# Designing a nanobody against a putative pre-16S rRNA nuclease

The target, a putative pre-16S rRNA nuclease from a Clostridiales bacterium, has this sequence: MGEQNGRIIALDVGDVRVGVAVSDPTATIAQPLEVYKRVGYTPDCKYVLELSKRFSTDRVLLGLPLNMDGTRGMQAEKAMAFGKVLENAGLRVYYQDERMTTITAESILISGSVRREDRKLHVDKLAATVILEQWLASGQR

The starting nanobody is: QVQLQESGGGLVQPGGSLRLSCAASGTSSSVLLMGWYRQAPGKERELVASISILGRITYAESVEGRFTISRDNVKNTLYLQMNSLKPEDTAMYYCRDFLFDSWGQGTQVTVSS

Predicted starting complex, target first:
């Protein structure tokens, strides 16, 4: 039984907002949760710690927006910097390489006939959901 | 903004079959990221079957091989075909839209001789 495979919290960390998704307790399906408006590293970290408490998990998955050649651009460096803050706070942080994603959150919403005005409300948390789904589908848990 | 309505429940003998439907309606109705849950008396709701955002279908171990989830994007309807029903399948069945965080009101399935 070692460390259990409880829920995973996935974050799509942008400059202004963080899209949030969470898995079910068996780490089977990725579910969109919410969008958090960033304040600064310390309050943002506290928010993630509150999510950890709410969902009884210390496992946090961050999207890693690498350049196509595998190098880290500005956004990847920012994601890793935030990941380090979370690790220092005691969370277990994992990264999902986003280079292989061919389906965007907006394209999924368009295919589901979601009205244009409603798409903005869901795009950030659906992006986090795609990140988490890719992690789960790859067999990592 | 999305309304979900389940139907197709009822009383059935052990070994029988039922097909549940979940019709999605509203201003942005879709059946893109959906699942079926059930709740027996005194128990928590449990996920029975789901279709992920990328189309991956999963089933609870207790129903695998007996239940089939499917969808009709033209009718915006999600289905659960339930075969070889057992008394332990007795529960209120709910559909859920994960994208819009919506639940139906449920349809009762009772498996009894």
């Amino acid at each position: 039984m070692g460390e259990q495979n409880g829920r995973i919290i996935a974050l799509d960390v942008g400059d202004v907002r963080v899209g949030v998704a969470v898995s079910d307790p068996t780490a089977t399906i990725a579910q969109p949760l919410e969008v958090y408006k960033r304040v600064g590293y310390t309050p943002d970290c506290k928010y993630v710690l509150e999510l950890s408490k709410r969902f009884s998990t210390d496992r946090v998955l961050l999207g890693l927006p690498l350049n196509m050649d595998g190098t880290r651009g500005m956004q990847a460096e920012k994601a890793m910097a935030f990941g380090k803050v979370l690790e220092n706070a005691g969370l277990r942080v994992y990264y999902q390489d986003e280079r292989m994603t061919t389906i965007t959150a907006e394209s999924i919403l368009i295919s589901g006939s979601v009205r244009r005005e409603d798409r903005k409300l869901h795009v950030d948390k659906l992006a986090a959901t795609v990140i988490l789904e890719q992690w789960l589908a790859s067999g990592q848990r | 903004q999305v309304q979900l309505q389940e139907s197709g429940g009822g009383l059935v003998q052990p070994g029988g079959s039922l097909r549940l439907s979940c019709a999605a309606s509203g201003t942005s109705s879709s059946v893109l990221l959906m699942g079926w849950y059930r709740q027996a008396p005194g128990k928590e709701r449990e996920l029975v079957a789901s279709i992920s955002i990328l189309g991956r279908i999963t089933y609870a171990e207790s129903v695998e091989g007996r239940f089939t989830i499917s969808r009709d994007n033209v009718k915006n309807t999600l289905y659960l075909q339930m075969n070889s029903l057992k008394p332990e399948d007795t529960a209120m069945y709910y559909c859920r839209d994960f994208l819009f965080d919506s639940w139906g009101q449920g349809t009762q399935v009772t498996v009894s001789s």

Residues are numbered sequentially along each chain, not by an antibody scheme. None of these nanobodies has been made or assayed, so every structure and every effect on binding is a prediction.

The site on the target combines a helical face, a strand running from I29 to P32, and a loop containing R115. The helical face offers hydrophobic I108, L109, L126 and V130, with G112, D118, H122, T129 and E133 around them.

In the starting complex, the binder's CDR1 lays L32 on the helical face and L33 against target P32, while its T27 and S28 hydrogen-bond to target R115 and D118. CDR2 sets I53 on the same face and engages target E133 through S52, L54 and R56. CDR3 places F98 on the strand, L99 on target L109 and F100 on target H122.

Mutations always refer to the binder. Each variant is built on and compared with the template, the best design so far, which at first is the starting nanobody.

## The helical face and the strand

What does L32I/L33D/I53L/F98W do, with changes in all three CDRs? Predicted binding is essentially unchanged, and the template stays. Binder I32 keeps the leucine's contacts with target I108 and G112 and adds L109. Binder L53 stays on target I108, L126 and T129 but loses V130 and E133. At the strand, the binder's W98 covers target I29 and Q31 as phenylalanine does, while its D33 only grazes A30 and P32. Either each change is tolerated or gains and losses cancel.

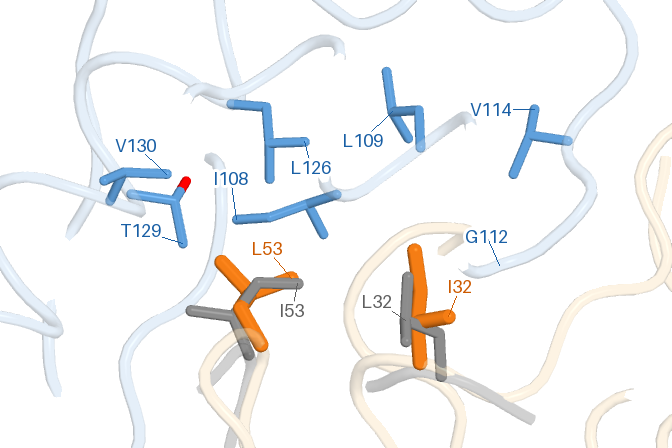
I53L and L32I near target I108, L109, G112, L126 and T129, with old side chains in gray, new ones in orange and target residues in blue. The close-ups each come from a single predicted structure, whose polar contacts are dashed; the description keeps to bonds found in a majority of the models.

How does L33Q in CDR1 fare alone? It scores level with the template and is not kept. The leucine rests against target P32, whereas the glutamine hydrogen-bonds to the backbone of target A30. Elsewhere, binder L54 picks up target V130. Trading a nonpolar contact for a polar one appears to be an even exchange here.

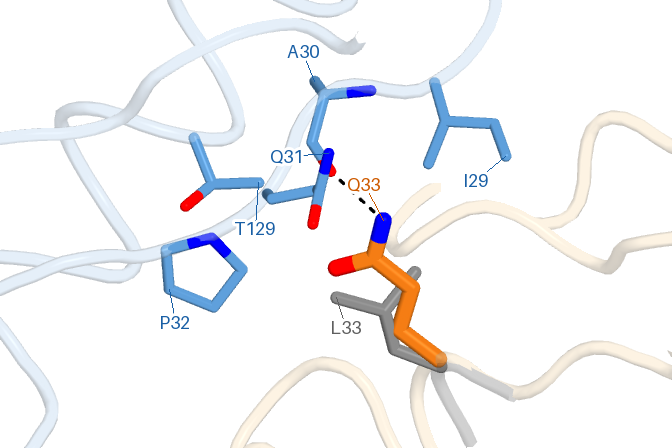
L33Q beside target A30, Q31 and P32.

What about S28T/R56L/F98Y/F100S? This variant is predicted to bind worse, and the model cannot place it reliably. In the template, binder S28 hydrogen-bonds to target D118, F98 lies on the strand, and F100 meets target H122. Binder R56 forms a salt bridge with target E133 and a hydrogen bond to the backbone of target T28. Leucine can do neither, and serine has no ring to offer H122. Both are plausible costs, but the mutations cannot be separated.

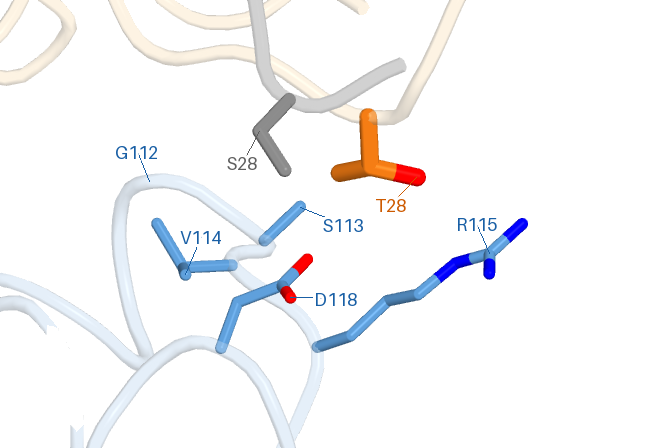
S28T near target V114, R115 and D118.

Does F98Y matter on its own? The prediction barely moves, so the template is retained. Tyrosine lies against target I29 and Q31 just as phenylalanine does. The ring seems to do the work, with the hydroxyl simply tolerated, which makes this mutation an unlikely sole cause of the previous decline.

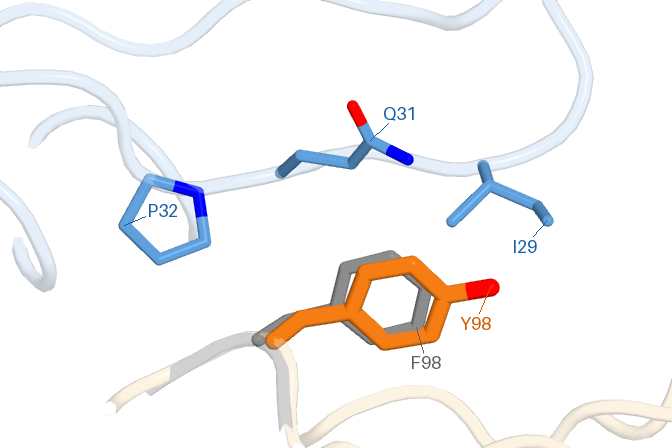
F98Y against target I29, Q31 and P32.

And if CDR2 changes too, in I53V/F98Y? Predicted binding again stays about the same, and neither mutation is adopted. Although a carbon shorter than isoleucine, binder V53 reaches the same target residues: I108, L126, T129, V130 and E133. Binder Y98 keeps target Q31 but leaves I29, and binder T58 loses target T28. The helical face apparently accepts a smaller branched side chain.

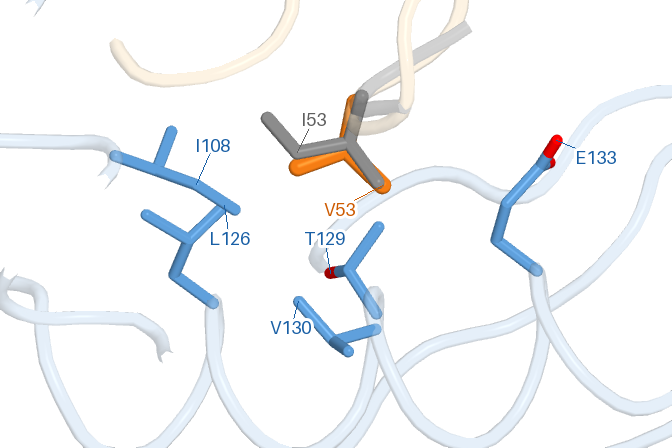
I53V among target I108, L126, T129, V130 and E133.

## CDR2 and its neighboring loops

What happens with L32R/R56G, which removes an arginine from CDR2 and adds one to CDR1? The variant comes out far behind in the prediction, with no dependable binding arrangement. Binder L32 normally sits against target I108 and G112, a nonpolar spot that probably suits a charged side chain poorly. Glycine at binder position 56 cannot form the salt bridge with target E133 and may also loosen the loop. Either mutation could be responsible, or both.

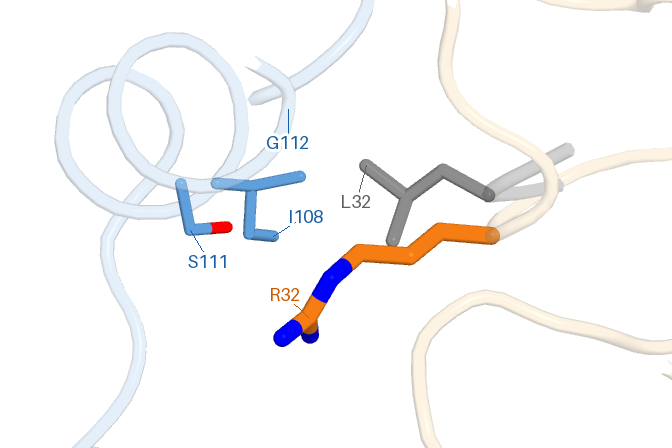
L32R beside target I108, S111 and G112.

How does I53P/F98R compare? By the model, it is less likely to bind, and its position on the target is uncertain. Proline replaces the isoleucine that spans the helical face, and it restricts the backbone in a way that could reshape CDR2. Arginine replaces the aromatic ring on target I29 and Q31 with a flexible, charged chain. Since both patches are altered at once, neither can be singled out.

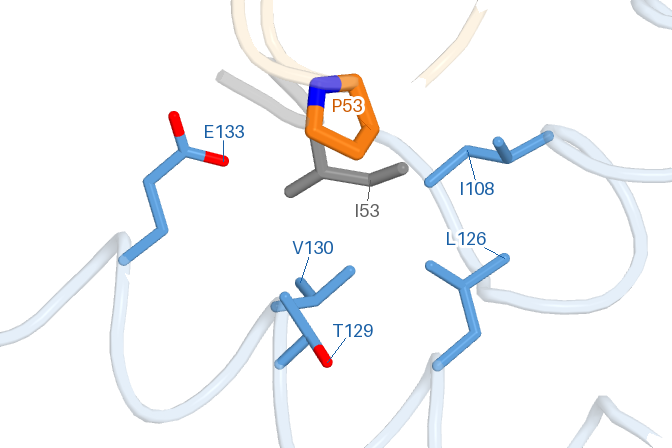
I53P facing target I108, L126, T129, V130 and E133.

Does I57K/F98Y make a difference? It scores about the same as the template, which remains in place. Neither isoleucine nor lysine at binder position 57 makes a lasting contact with the target, which may be why a charge is acceptable there. Binder Y98 stays on the strand, now against target Q31 and P32 instead of I29 and Q31.

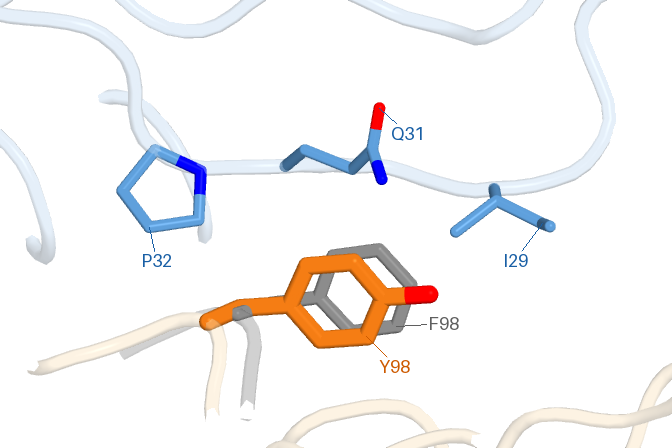
F98Y alongside the target strand at I29, Q31 and P32.

Where does T27S/L33I/I53N/R56Y land? Predicted binding is sharply reduced, and no trustworthy complex emerges. T27S and L33I are conservative changes at residues that contact target R115 and P32, respectively. The other two are more drastic: asparagine brings a polar amide to the largely hydrophobic surface under binder I53, and tyrosine lacks the charge that pairs binder R56 with target E133. Chemistry points to these two, though this variant cannot prove it.

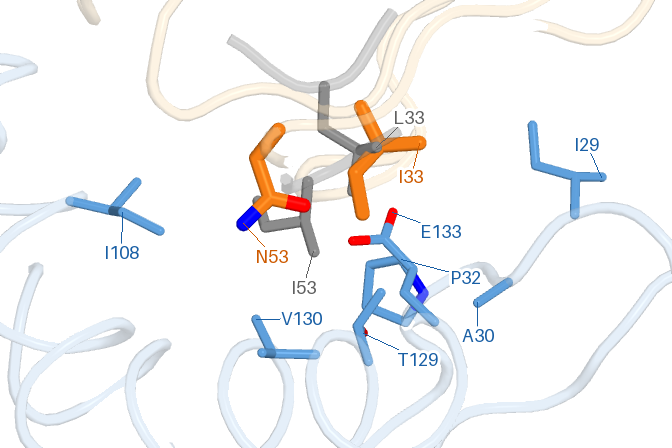
I53N and L33I near target A30, P32, I108, T129, V130 and E133.

What is the effect of T27M/S52N? It scores below the template, and the model settles on no clear placement. Binder T27 bonds to target R115 through a backbone hydrogen bond, which methionine could in principle preserve, although it may alter the loop's shape. Binder S52 hydrogen-bonds to target E133, and the longer asparagine may not fit that geometry. Which change matters more is unresolved.

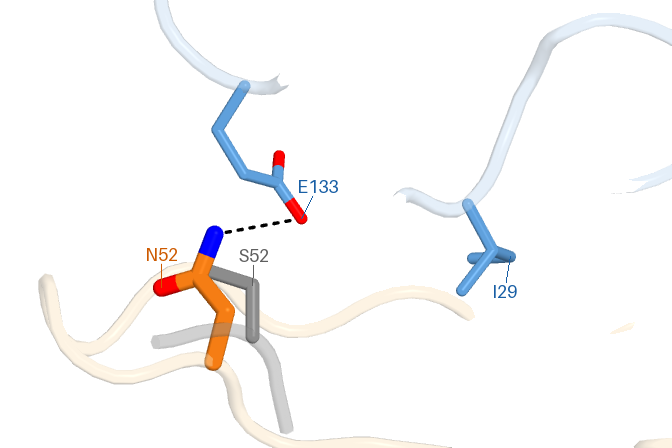
S52N near target I29 and E133.

## Binder positions 32 and 33, between helices and strand

What do two familiar mutations do together, as L33Q/I53V? The pair comes out ahead in the prediction and becomes the template. Binder Q33 again exchanges contact with target P32 for a hydrogen bond to the A30 backbone. Binder V53 holds target I108, L126 and T129 while releasing V130 and E133.

The surroundings adjust too. Binder L54 takes up target V130, binder T58 moves from target T28 to I29, and binder R96 gains a hydrogen bond to target Q31. Neither L33Q alone nor I53V with F98Y scores above the start, so the gain may come from a slight reseating that needs both mutations.

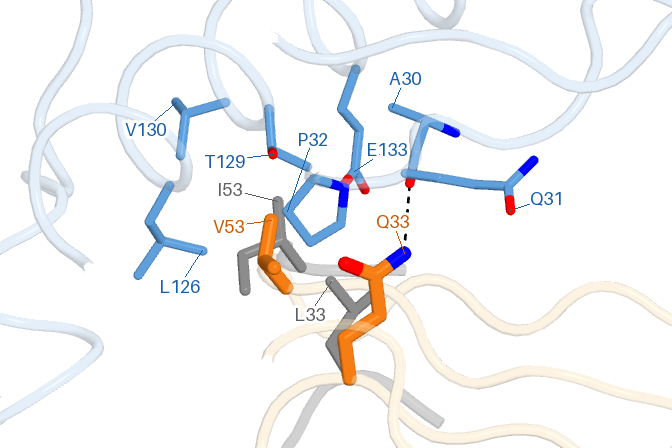
I53V and L33Q with target A30, Q31, P32, L126, T129 and V130.

What does L32V do to this new template? It is predicted to bind better and is kept. In the template, the leucine touches target I108, L109 and G112, whereas the valine lies against target L126. As the only mutation, it earns the credit. A shorter hydrophobic side chain may let CDR1 settle more comfortably on the helical face, even without a wider spread of contacts.

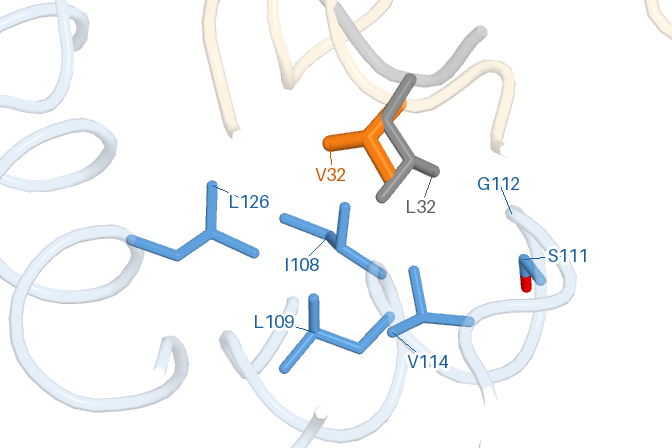
L32V near target I108, L109, G112 and L126.

How about Q33R/T58L, on the strand side? The model finds this variant much less likely to bind and cannot position it with confidence. Binder Q33 supplies the hydrogen bond to the target A30 backbone, and binder T58 rests on target I29. Both replacements are larger, and one adds a charge, so crowding along the strand is a reasonable guess. Neither is tried alone.

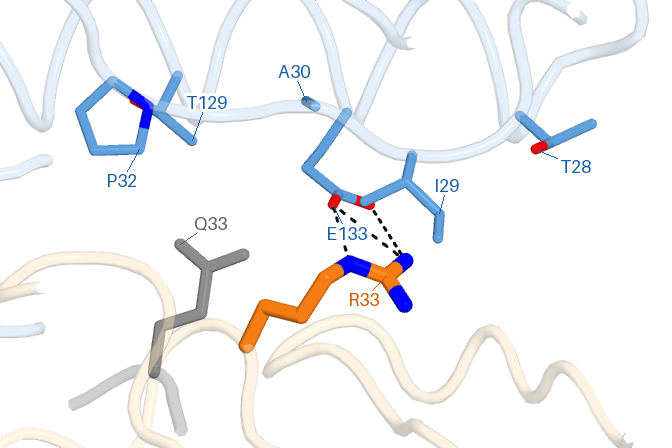
Q33R near target T28, I29, A30, P32 and E133.

## The rim of the site

What follows from I57L/F98Y/F100Y/D101N, mostly in CDR3? Predicted binding is improved, and all four mutations enter the template. Binder Y98 touches target Q31 and P32, where the phenylalanine also reaches I29. Binder Y100 keeps a ring against target H122. Positions 57 and 101 have no persistent target contact before or after. The contacts therefore do not explain the gain. Removing the negative charge of D101 or changing loop shape might contribute, but no variant isolates either effect.

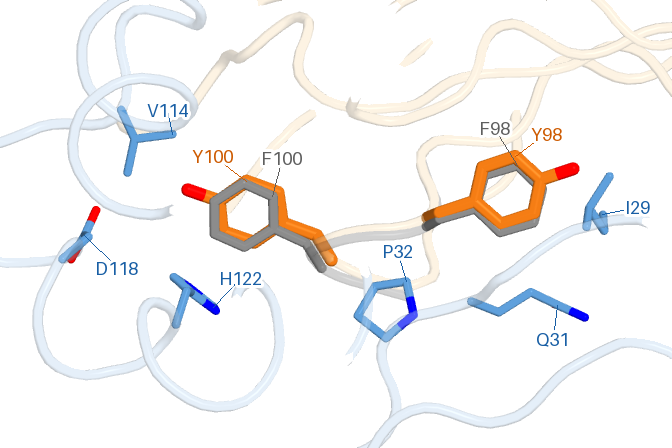
F98Y and F100Y with target I29, Q31, P32, D118 and H122.

And S28K/V31A, in CDR1? This variant scores above the template and replaces it. Binder S28 hydrogen-bonds to target D118, while the lysine only brushes it, so no salt bridge can be claimed. Binder A31 preserves the valine's backbone-to-backbone hydrogen bond with target G112 and also nestles against that residue. Glycine has no side chain, so a small partner may approach it more closely, although the credit belongs to the pair.

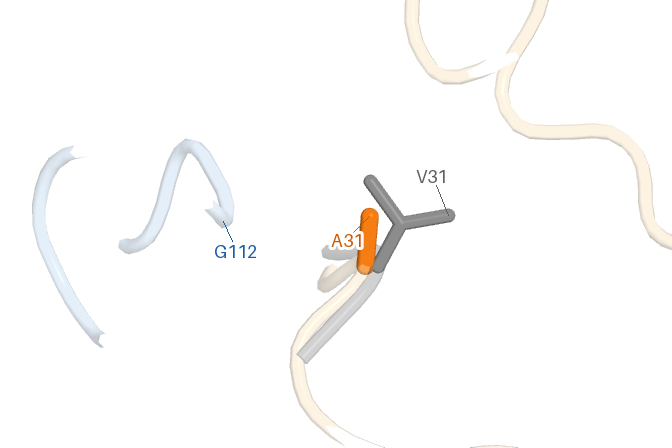
V31A beside target G112.

What does a single added methyl group do, in S29T? The variant is predicted to bind far worse, with no reliable placement on the target. Binder S29 only skims target G112, S113 and V114, so its contacts give little explanation. Threonine branches close to the backbone and may disfavor the conformation CDR1 needs here.

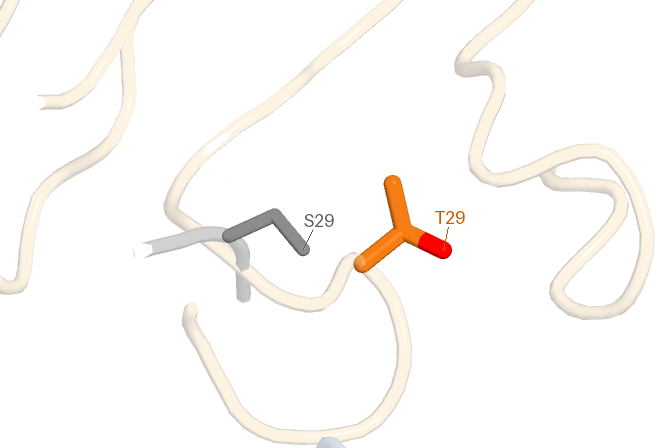
S29T, with the variant laid onto the earlier design's pose and no target residue close enough to be drawn.

How does V32L/L54S turn out? It falls far behind in the prediction, and the template stands. By now binder V32 touches target I108, L109 and L126, whereas the restored leucine makes only glancing contact with I108 and S111. Binder S54 hydrogen-bonds to target E133 but gives up the leucine's nonpolar contacts with I103 and V130. Binder A31 also loses its backbone bond to target G112, and binder V53 loses target V130. The new hydrogen bond apparently cannot offset these losses. The result agrees with the earlier preference for valine at 32, though L54S may share the blame.

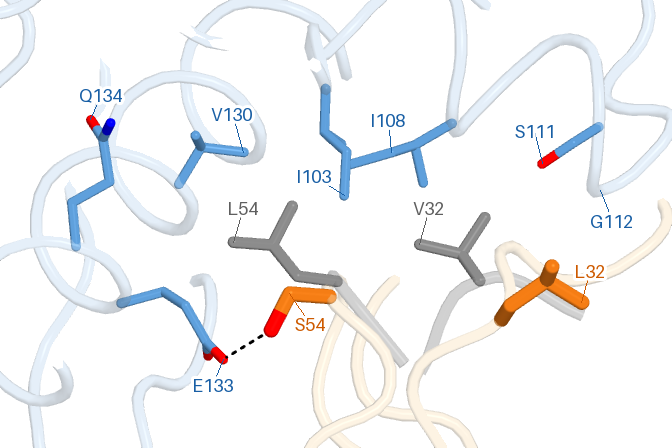
V32L and L54S near target I103, I108, S111, V130 and E133.

## The whole interface

The best design combines S28K/V31A/L32V/L33Q/I53V/I57L/F98Y/F100Y/D101N. It is predicted to bind far better than the start, and the model is confident in its interface.

Its sequence is: QVQLQESGGGLVQPGGSLRLSCAASGTKSSAVQMGWYRQAPGKERELVASISVLGRLTYAESVEGRFTISRDNVKNTLYLQMNSLKPEDTAMYYCRDYLYNSWGQGTQVTVSS

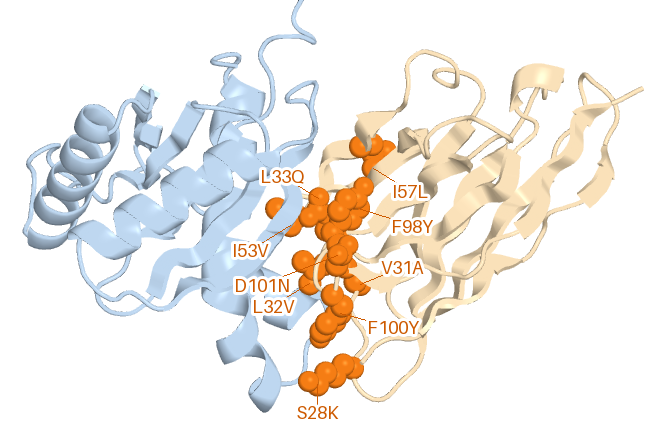
The final complex, with the target in pale blue, the binder in pale orange and side chains that differ from the start as orange spheres.

On the helical face, the predictions favor compact hydrophobic side chains. Binder V32 covers target I108, L109 and L126, and V53 covers L126, T129 and V130. Leucines at binder positions 54 and 99 extend this patch toward target I103 and H122. Valine at 32 is the one improvement shown in isolation.

Along the strand, they favor polar contacts beside an aromatic ring. Binder Q33 bonds to the target A30 backbone and R96 to target Q31, while Y98 lies across target I29, Q31 and P32. Binder L47 and T58 also rest on target I29. At the rim, the favored design keeps S52 and R56 paired with target E133, a ring at 100 against H122, and backbone bonds from T27 and A31 to R115 and G112.

The clearest thing to avoid is threonine at binder position 29. The predictions also discourage replacing S52 or R56, and placing arginine at 32, 33 or 98, proline or asparagine at 53, or serine at 54 or 100, though each of those warnings rests on variants with several mutations.